# Fitting a minibinder to a MarR family regulator

A glutamate stands among the nonpolar side chains of this binding site, where it forms a salt bridge with an arginine of the starting design. The target is a MarR family winged helix-turn-helix transcriptional regulator from Eubacteriales, and the design is a three-helix minibinder of 66 residues.

Target sequence: MNNIYSDIYEKLSTLQWIMKRHQMFCQAESGPFADTSRGQGRILAMLKIQPKIATKELAYLLGIRQQSLNELLNKMEKNGYVERKPSENDKRVMIVHLTEKGKQVQQPKTDYQNIFNCLLPEIATNVAIFRSYY

Starting binder: SGIEKVIELLKERGKTDPILRRIYNIFSGAYRDILELEKRDPRAARDFARTLMLIAVHLHYYVMNN

This is the structural model for those sequences.
């Protein structure tokens, strides 16, 4: 007896397994020089596939507090990589826009490593939710 | 949306890469199931969609650099 929660979990787990087997995850080059700008790199990687997004939603996707996101966005806006504008539909909602300059930034593999580390906890959380139902 | 952008990239690349074709089928299927789940459990669907979006970022990087 299958249910939709189990079906989604199995697909996500299979994707992770295939991607790991074929080295499709960006593995960190964990040298002695940790890149302190990785927060900006994660934001940029996300915005490259979703160039317009509310700051509240972006903070949720990245798993960070709004204040932490705002500090990173301040730096990125100063450098011209992003712009923040109120939503036309609701002036209380702030929208992040990727600029043309931001689109052109080439990113090293290290910008992507922390996204994978977040993925493992997300799958574990979904397993716990699934087990609490069944 | 960002997930749909990655679906289109995987579809095109899956024409000539059987591993990316398998990923396309599973990834797009997960997306369809998440959209169906949203009708009755929007919070769970949102959590699953976050995981799929994180996978999408890695796949986008892979496709653009390979």
């Amino acid at each position: 007896m299958n249910n939709i929660y189990s079906d989604i979990y199995e697909k996500l787990s299979t994707l992770q397994w295939i991607m790991k087997r074929h080295q499709m995850f960006c593995q960190a080059e964990s040298g002695p020089f940790a890149d302190t700008s990785r927060g900006q790199g994660r934001i940029l990687a996300m915005l490259k596939i979703q160039p317009k997004i509310a700051t509240k939603e972006l903070a949720y996707l990245l798993g960070i507090r709004q204040q932490s996101l705002n500090e990173l966005l301040n730096k990125m806006e100063k450098n011209g990589y992003v712009e923040r504008k109120p939503s036309e539909n609701d002036k209380r909602v702030m929208i992040v826009h990727l600029t043309e300059k931001g689109k052109q930034v080439q990113q090293p593999k290290t910008d992507y490593q922390n996204i994978f580390n977040c993925l493992l906890p997300e799958i574990a959380t979904n397993v716990a939710i699934f087990r609490s139902y069944y | 949306s960002g997930i749909e952008k990655v679906i289109e990239l995987l579809k095109e690349r899956g024409k000539t890469d059987p591993i990316l074709r398998r990923i396309y089928n599973i990834f797009s299927g997960a997306y369809r199931d998440i959209l169906e789940l949203e009708k009755r459990d929007p919070r769970a669907a949102r959590d699953f969609a976050r995981t799929l979006m994180l996978i999408a970022v890695h796949l986008h990087y892979y496709v653009m650099n390979n």

Every structure and every effect on binding described here is computed, not measured. Each mutant is built from the best design so far, the incumbent, and compared with it. Residues belong to the binder unless marked as the target's.

## L20F, L37P and I55V

In helix 2, L20 grazes target M24 and L37 rests on target I4, Y5 and I8. In helix 3, I55 meets target L15, M19 and L119. How should this mutant rank against the incumbent?

Far below it in predicted binding, with no reliable placement on the target. Proline probably disrupts helix 2, though the other mutations may contribute.

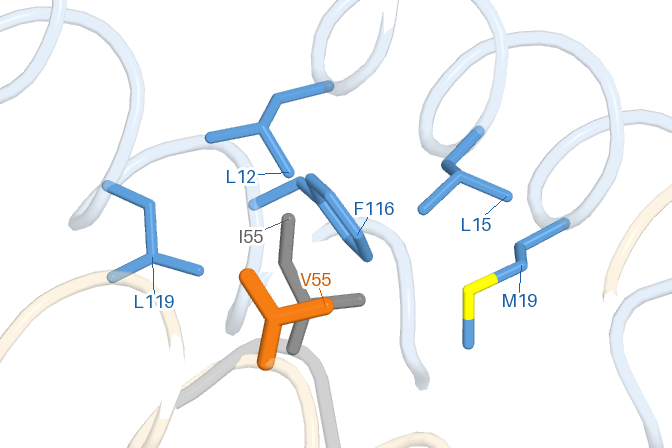
I55V beside target L15, M19 and L119, with the old side chain gray, the new one orange and target residues blue. Throughout, dashed lines are the polar contacts of just the one model drawn; the text follows the consensus of the predictions, so the two can differ.

## I23K and L59H

I23 in helix 2 lies against target L15, I18 and M24, and L59 in helix 3 against target M19. Do these mutations help or hurt?

They hurt predicted binding badly, and no convincing complex emerges. Both put polar groups against nonpolar surface, where shedding water is likely costly.

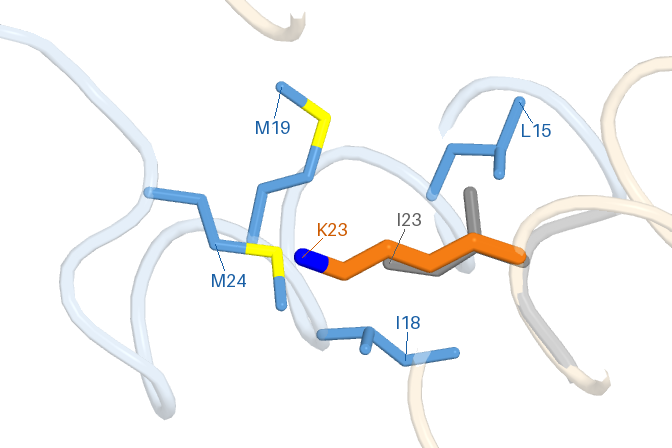
I23K, overlaid on the earlier design's pose, near target L15, I18, M19 and M24.

## V6A, A30L and I34W

V6 in helix 1 touches target I49, while A30 and I34 in helix 2 touch target K11 and I8, respectively. Is binding enhanced?

No, it is predicted to be essentially unaltered. L30 reaches target I8, K11 and L12, but A6 only brushes its partner and W34 makes no lasting contact. Gains and losses may cancel.

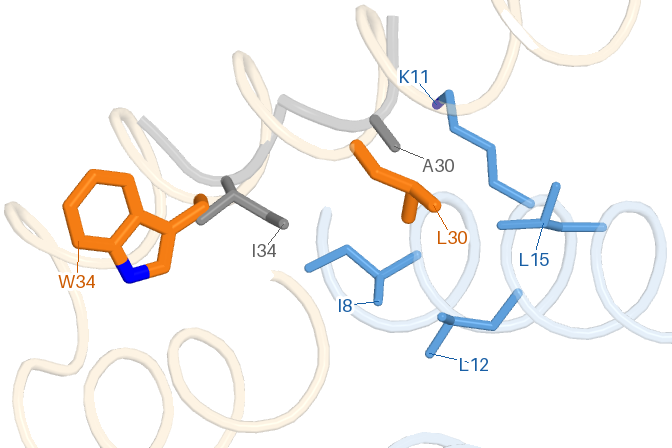
A30L and I34W with target I8, K11, L12 and L15.

## L52G

L52 in helix 3 leans on target L12. If built, would this mutant beat the incumbent?

Probably not; they are expected to bind evenly. Both position 52 and F48 lose touch with target L12, which suggests that these contacts are dispensable.

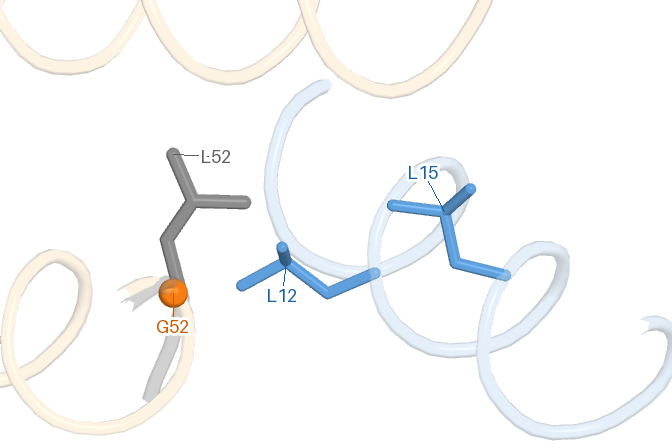
L52G beside target L12 and L15.

## L20P, L37Y and Y62A

L20 skims target M24, Y62 in helix 3 rests on that same methionine, and L37 covers target I4, Y5 and I8. Where should this mutant rank?

Far below the incumbent in predicted binding, without a dependable pose. A proline in helix 2 is again a suspect, although its effect is not isolated.

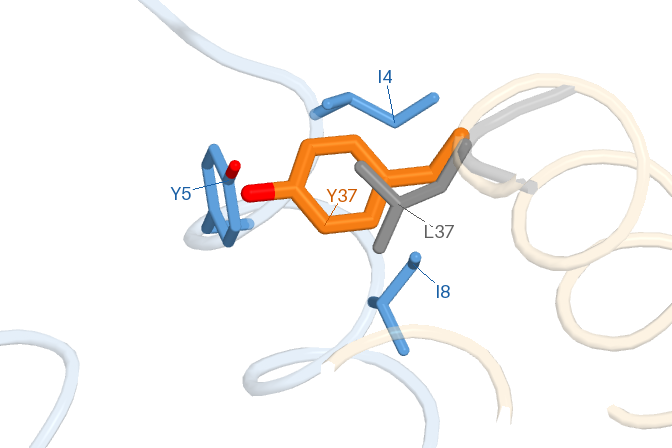
L37Y, overlaid on the earlier design's pose, near target I4, Y5 and I8.

## R46I and Y62I

R46 in helix 3 forms a salt bridge with target E57 and lies against target Y60. Y62 touches target M24. Do the isoleucines help or hurt?

They hurt predicted binding, and the binder shifts. I46 scarcely reaches target Y60, while I62 meets target H22, T110 and Y112. Losing the salt bridge is one plausible cost.

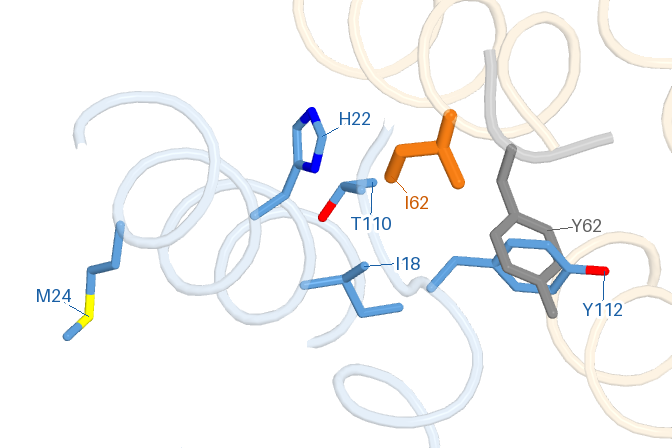
Y62I among target H22, M24, T110 and Y112.

## I23Y and D47M

I23 sits against target L15, I18 and M24, and D47 in helix 3 hydrogen-bonds to target Y60. Does this pair enhance binding?

Yes, predicted binding improves, and the mutant becomes the incumbent. Y23 keeps the old packing, extends it to target M19, and hydrogen-bonds to target H22 and the backbone of target M19. M47 exchanges the aspartate's hydrogen bond for contact with target I129. Tyrosine seems to suit a nonpolar patch with a polar rim, but either mutation could supply the gain.

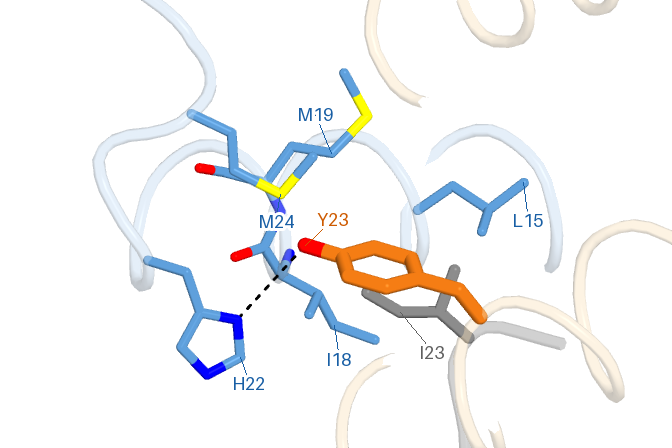
I23Y with target L15, I18, M19, H22 and M24.

## R40A

R40 in helix 2 only grazes target I4. Would this mutant outdo the incumbent?

Probably not; predicted binding is even. A40 makes no stable contact and E36 loses touch with target I4, suggesting that this edge contributes little.

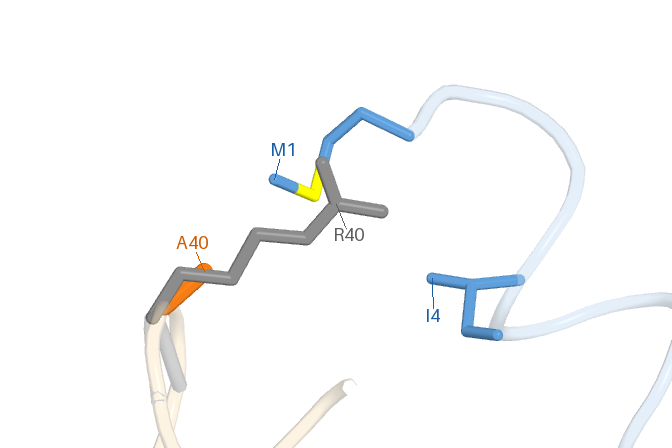
R40A near target M1 and I4.

## H58I

H58 in helix 3 touches target M19, M24 and F116 and hydrogen-bonds to the backbone of target M24 and F25. How should this mutant rank?

Above the incumbent in predicted binding, so H58I is carried forward. I58 nestles among target M19, F25, I115, F116 and L119. Filling this hydrophobic pocket is apparently worth more than the histidine's hydrogen bonds.

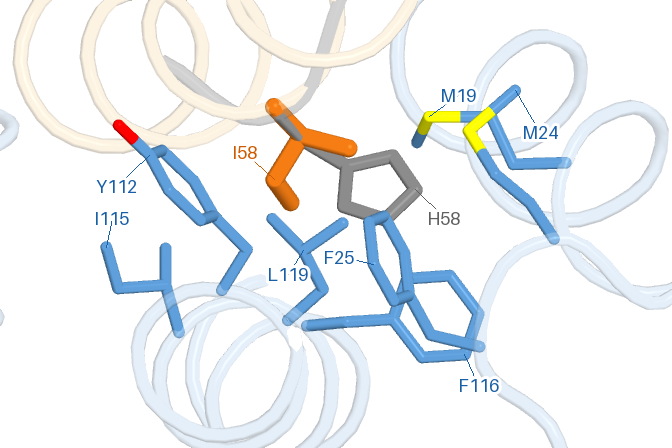
H58I among target M19, F25, I115, F116 and L119.

## I19T, I26T and Y61F

In helix 2, I19 meets target H22, and I26 meets target K11 and L15. Y61 in helix 3 lies against target F25, K109 and Y112. Do the mutations help or hurt?

They help predicted binding, and all three join the incumbent. T19 and F61 keep the same partners, while T26 adds target T14. Threonine may suit these partly polar surroundings, but the contacts change too little to explain the gain or assign credit.

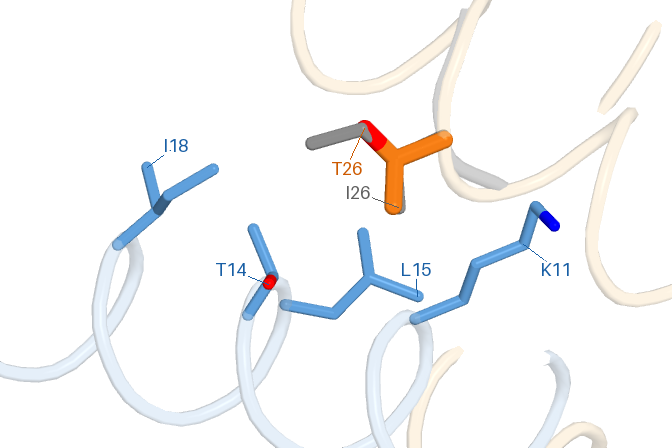
I26T beside target K11, T14, L15 and I18.

## F48Y, R50K and V57A

Along helix 3, F48 touches target Y5, I8, L12 and N126. R50 pairs with target E122 and hydrogen-bonds to the backbone of target Y60 and L61. V57 fits against target A45, M46, I49 and Y112. Is binding enhanced?

No, it is predicted to be greatly diminished. Y48 hydrogen-bonds to the backbone of target Y5, K50 keeps the salt bridge but loses the bond to target L61, and A57 no longer reaches target I49 or Y112. Several modest losses of fit may add up.

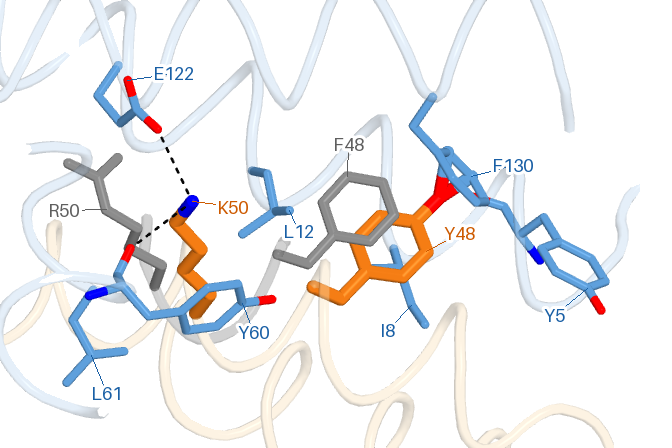
F48Y and R50K with target Y5, I8, L12, Y60, L61 and E122.

## A44R

A44 in helix 3 lightly brushes target Y5. If made, would this mutant beat the incumbent?

Probably not; its predicted binding falls short. R44 settles against target Y5, but contacts elsewhere rearrange, with T19 losing target H22 and Y23 losing target M19. The long side chain may disturb how the binder sits.

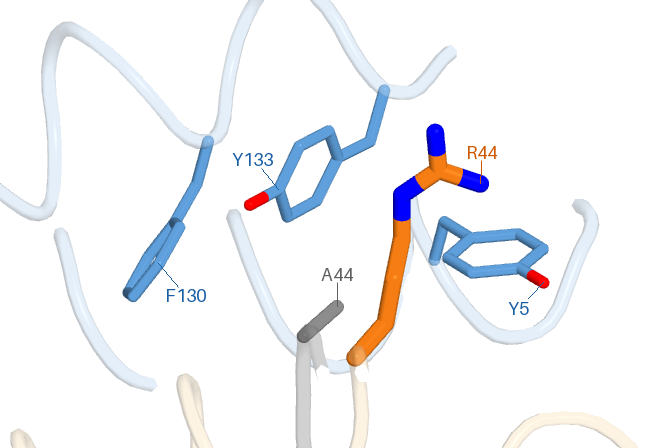
A44R near target Y5, F130 and Y133.

## R22M, G29S and D33N

In helix 2, R22 rests on target I18 and G29 skims target K11. D33 touches target I4 and I8 and forms a salt bridge with target K11, close to the like charge of target D7. Does this set help or hurt?

It hurts predicted binding. M22 and N33 preserve the packing and S29 meets target K11, but the salt bridge is gone. That attraction may matter more than relief from the nearby repulsion.

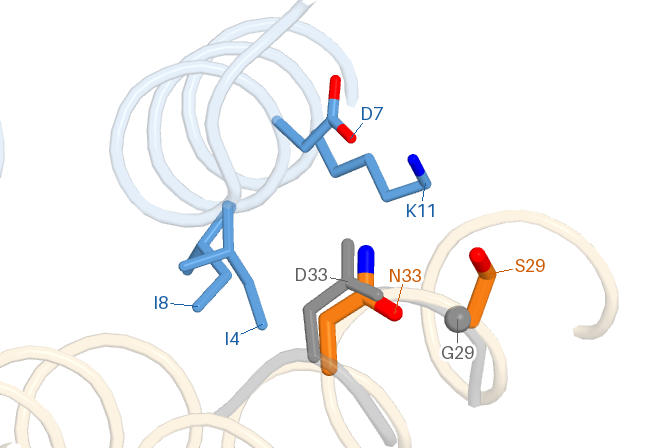
D33N and G29S with target I4, D7, I8 and K11.

## I58E

I58 occupies the pocket lined by target M19, F25, I115, F116 and L119. Where should a glutamate here rank?

Far below the incumbent in predicted binding. E58 touches target M19, Y112 and F116 but gives up the rest of the pocket. Burying an unpaired charge is the likely penalty.

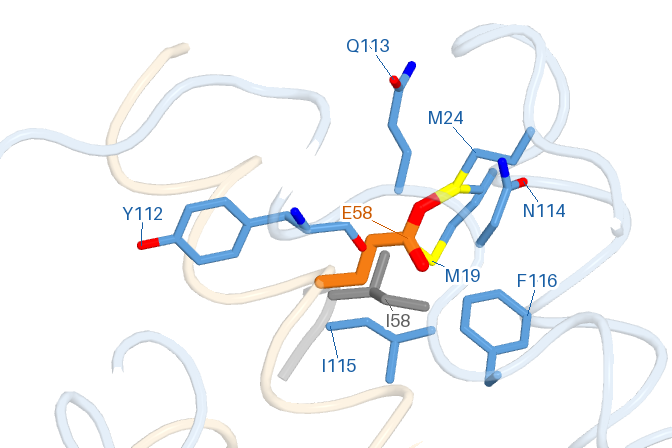
I58E among target M19, Y112, I115 and F116.

## L37Y and L54D

L37 covers target I4, Y5 and I8, and L54 in helix 3 meets target I115 and L119. Do these mutations enhance binding?

No, predicted binding drops sharply. Y37 retains the leucine's partners. D54 touches target L119 and I123 and forms a salt bridge with target R42, but lies close to target E122. Repulsion and lost nonpolar surface probably outweigh the bridge, though Y37 may share the blame.

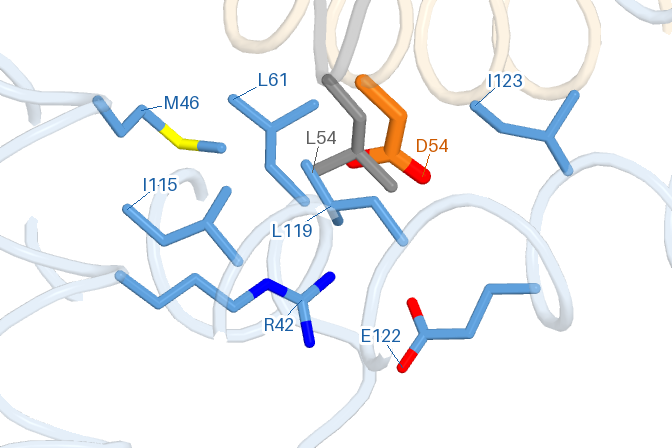
L54D with target R42, I115, L119, E122 and I123.

## E36M

E36 in helix 2 lies against target I4. Would a methionine here beat the incumbent?

Probably not; the two are predicted to bind about equally. M36 finds no steady partner, again suggesting a peripheral position.

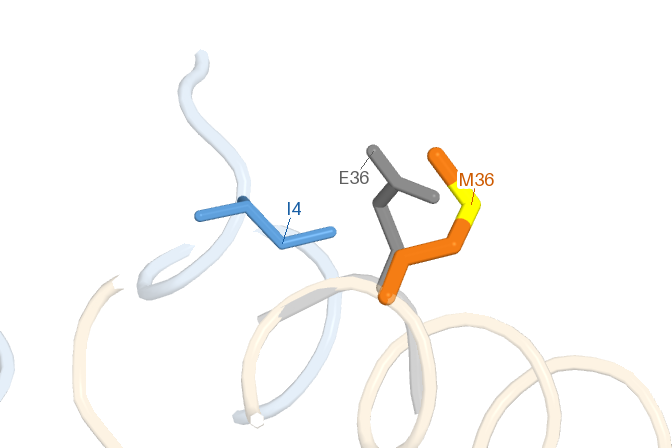
E36M beside target I4.

## G14A and L54E

G14 in helix 1 has no regular contact with the target, while L54 rests on target I115 and L119. How should this mutant rank?

Below the incumbent in predicted binding. A14 stays out of the interface. E54 keeps target I115 and pairs with target R42, but also approaches target E122. As with aspartate, an acid seems a poor exchange for leucine here.

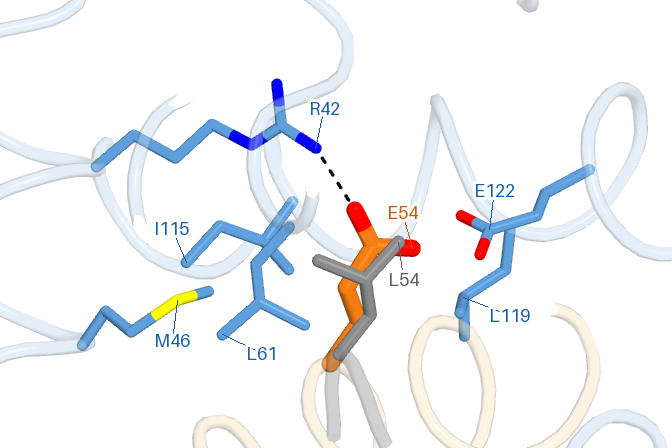
L54E with target R42, I115, L119 and E122.

## A30Q and V57W

A30 touches target K11, and V57 sits against target A45, M46, I49 and Y112. Do the larger side chains help or hurt?

They hurt predicted binding severely, leaving no trustworthy pose. Tryptophan is probably too bulky for the valine's space, though the glutamine cannot be cleared.

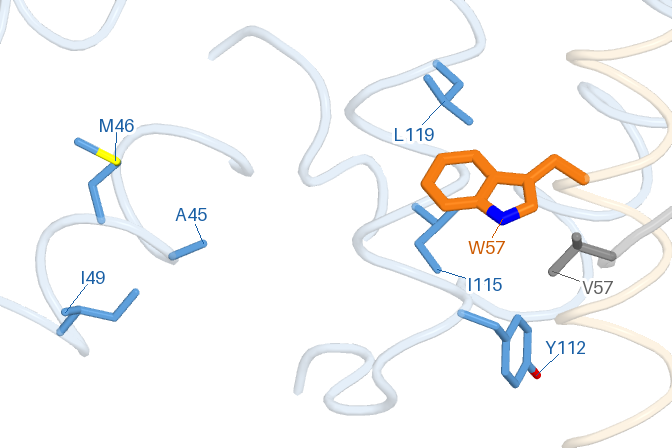
V57W among target A45, M46, I49 and Y112.

## The resulting design

The best design carries I19T, I23Y, I26T, D47M, H58I and Y61F. It is predicted to bind far better than the starting binder, and its interface is modelled with confidence.

Final sequence: SGIEKVIELLKERGKTDPTLRRYYNTFSGAYRDILELEKRDPRAARMFARTLMLIAVILHFYVMNN

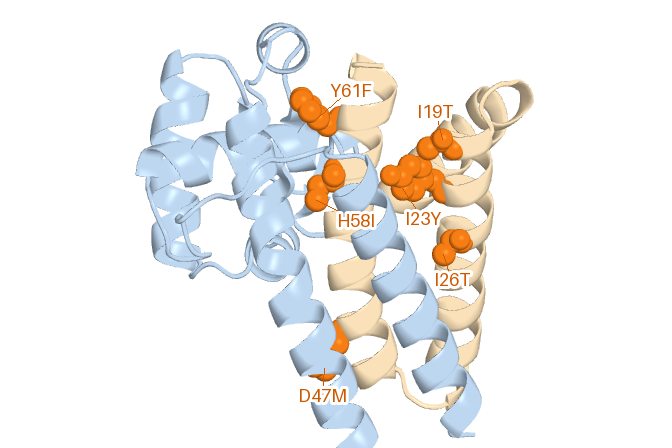
The whole final complex, with the target pale blue, the binder pale orange and side chains that differ from the start as orange spheres.

## What this target wants from a binder

The predictions favor a hydrophobic face on helix 3, supported by helix 2. The clearest preference is for a nonpolar side chain such as isoleucine at position 58, in the pocket around target M19, F25 and F116. Evidence from combined mutations, which is less certain, favors leucine at 54 and a valine-sized residue at 57. It also supports tyrosine at 23 together with methionine at 47, and threonines at 19 and 26 together with phenylalanine at 61.

Around this core, the favored designs keep salt bridges from D33 to target K11, R46 to target E57 and R50 to target E122, and they retain L37 and F48 against target Y5 and I8. Positions 36, 40 and 52 tolerate the replacements tried.

The predictions argue against an acid at 58 or arginine at 44. More tentatively, they discourage an acid at 54, lysine at 23 with histidine at 59, a much larger or smaller residue at 57, and proline within helix 2.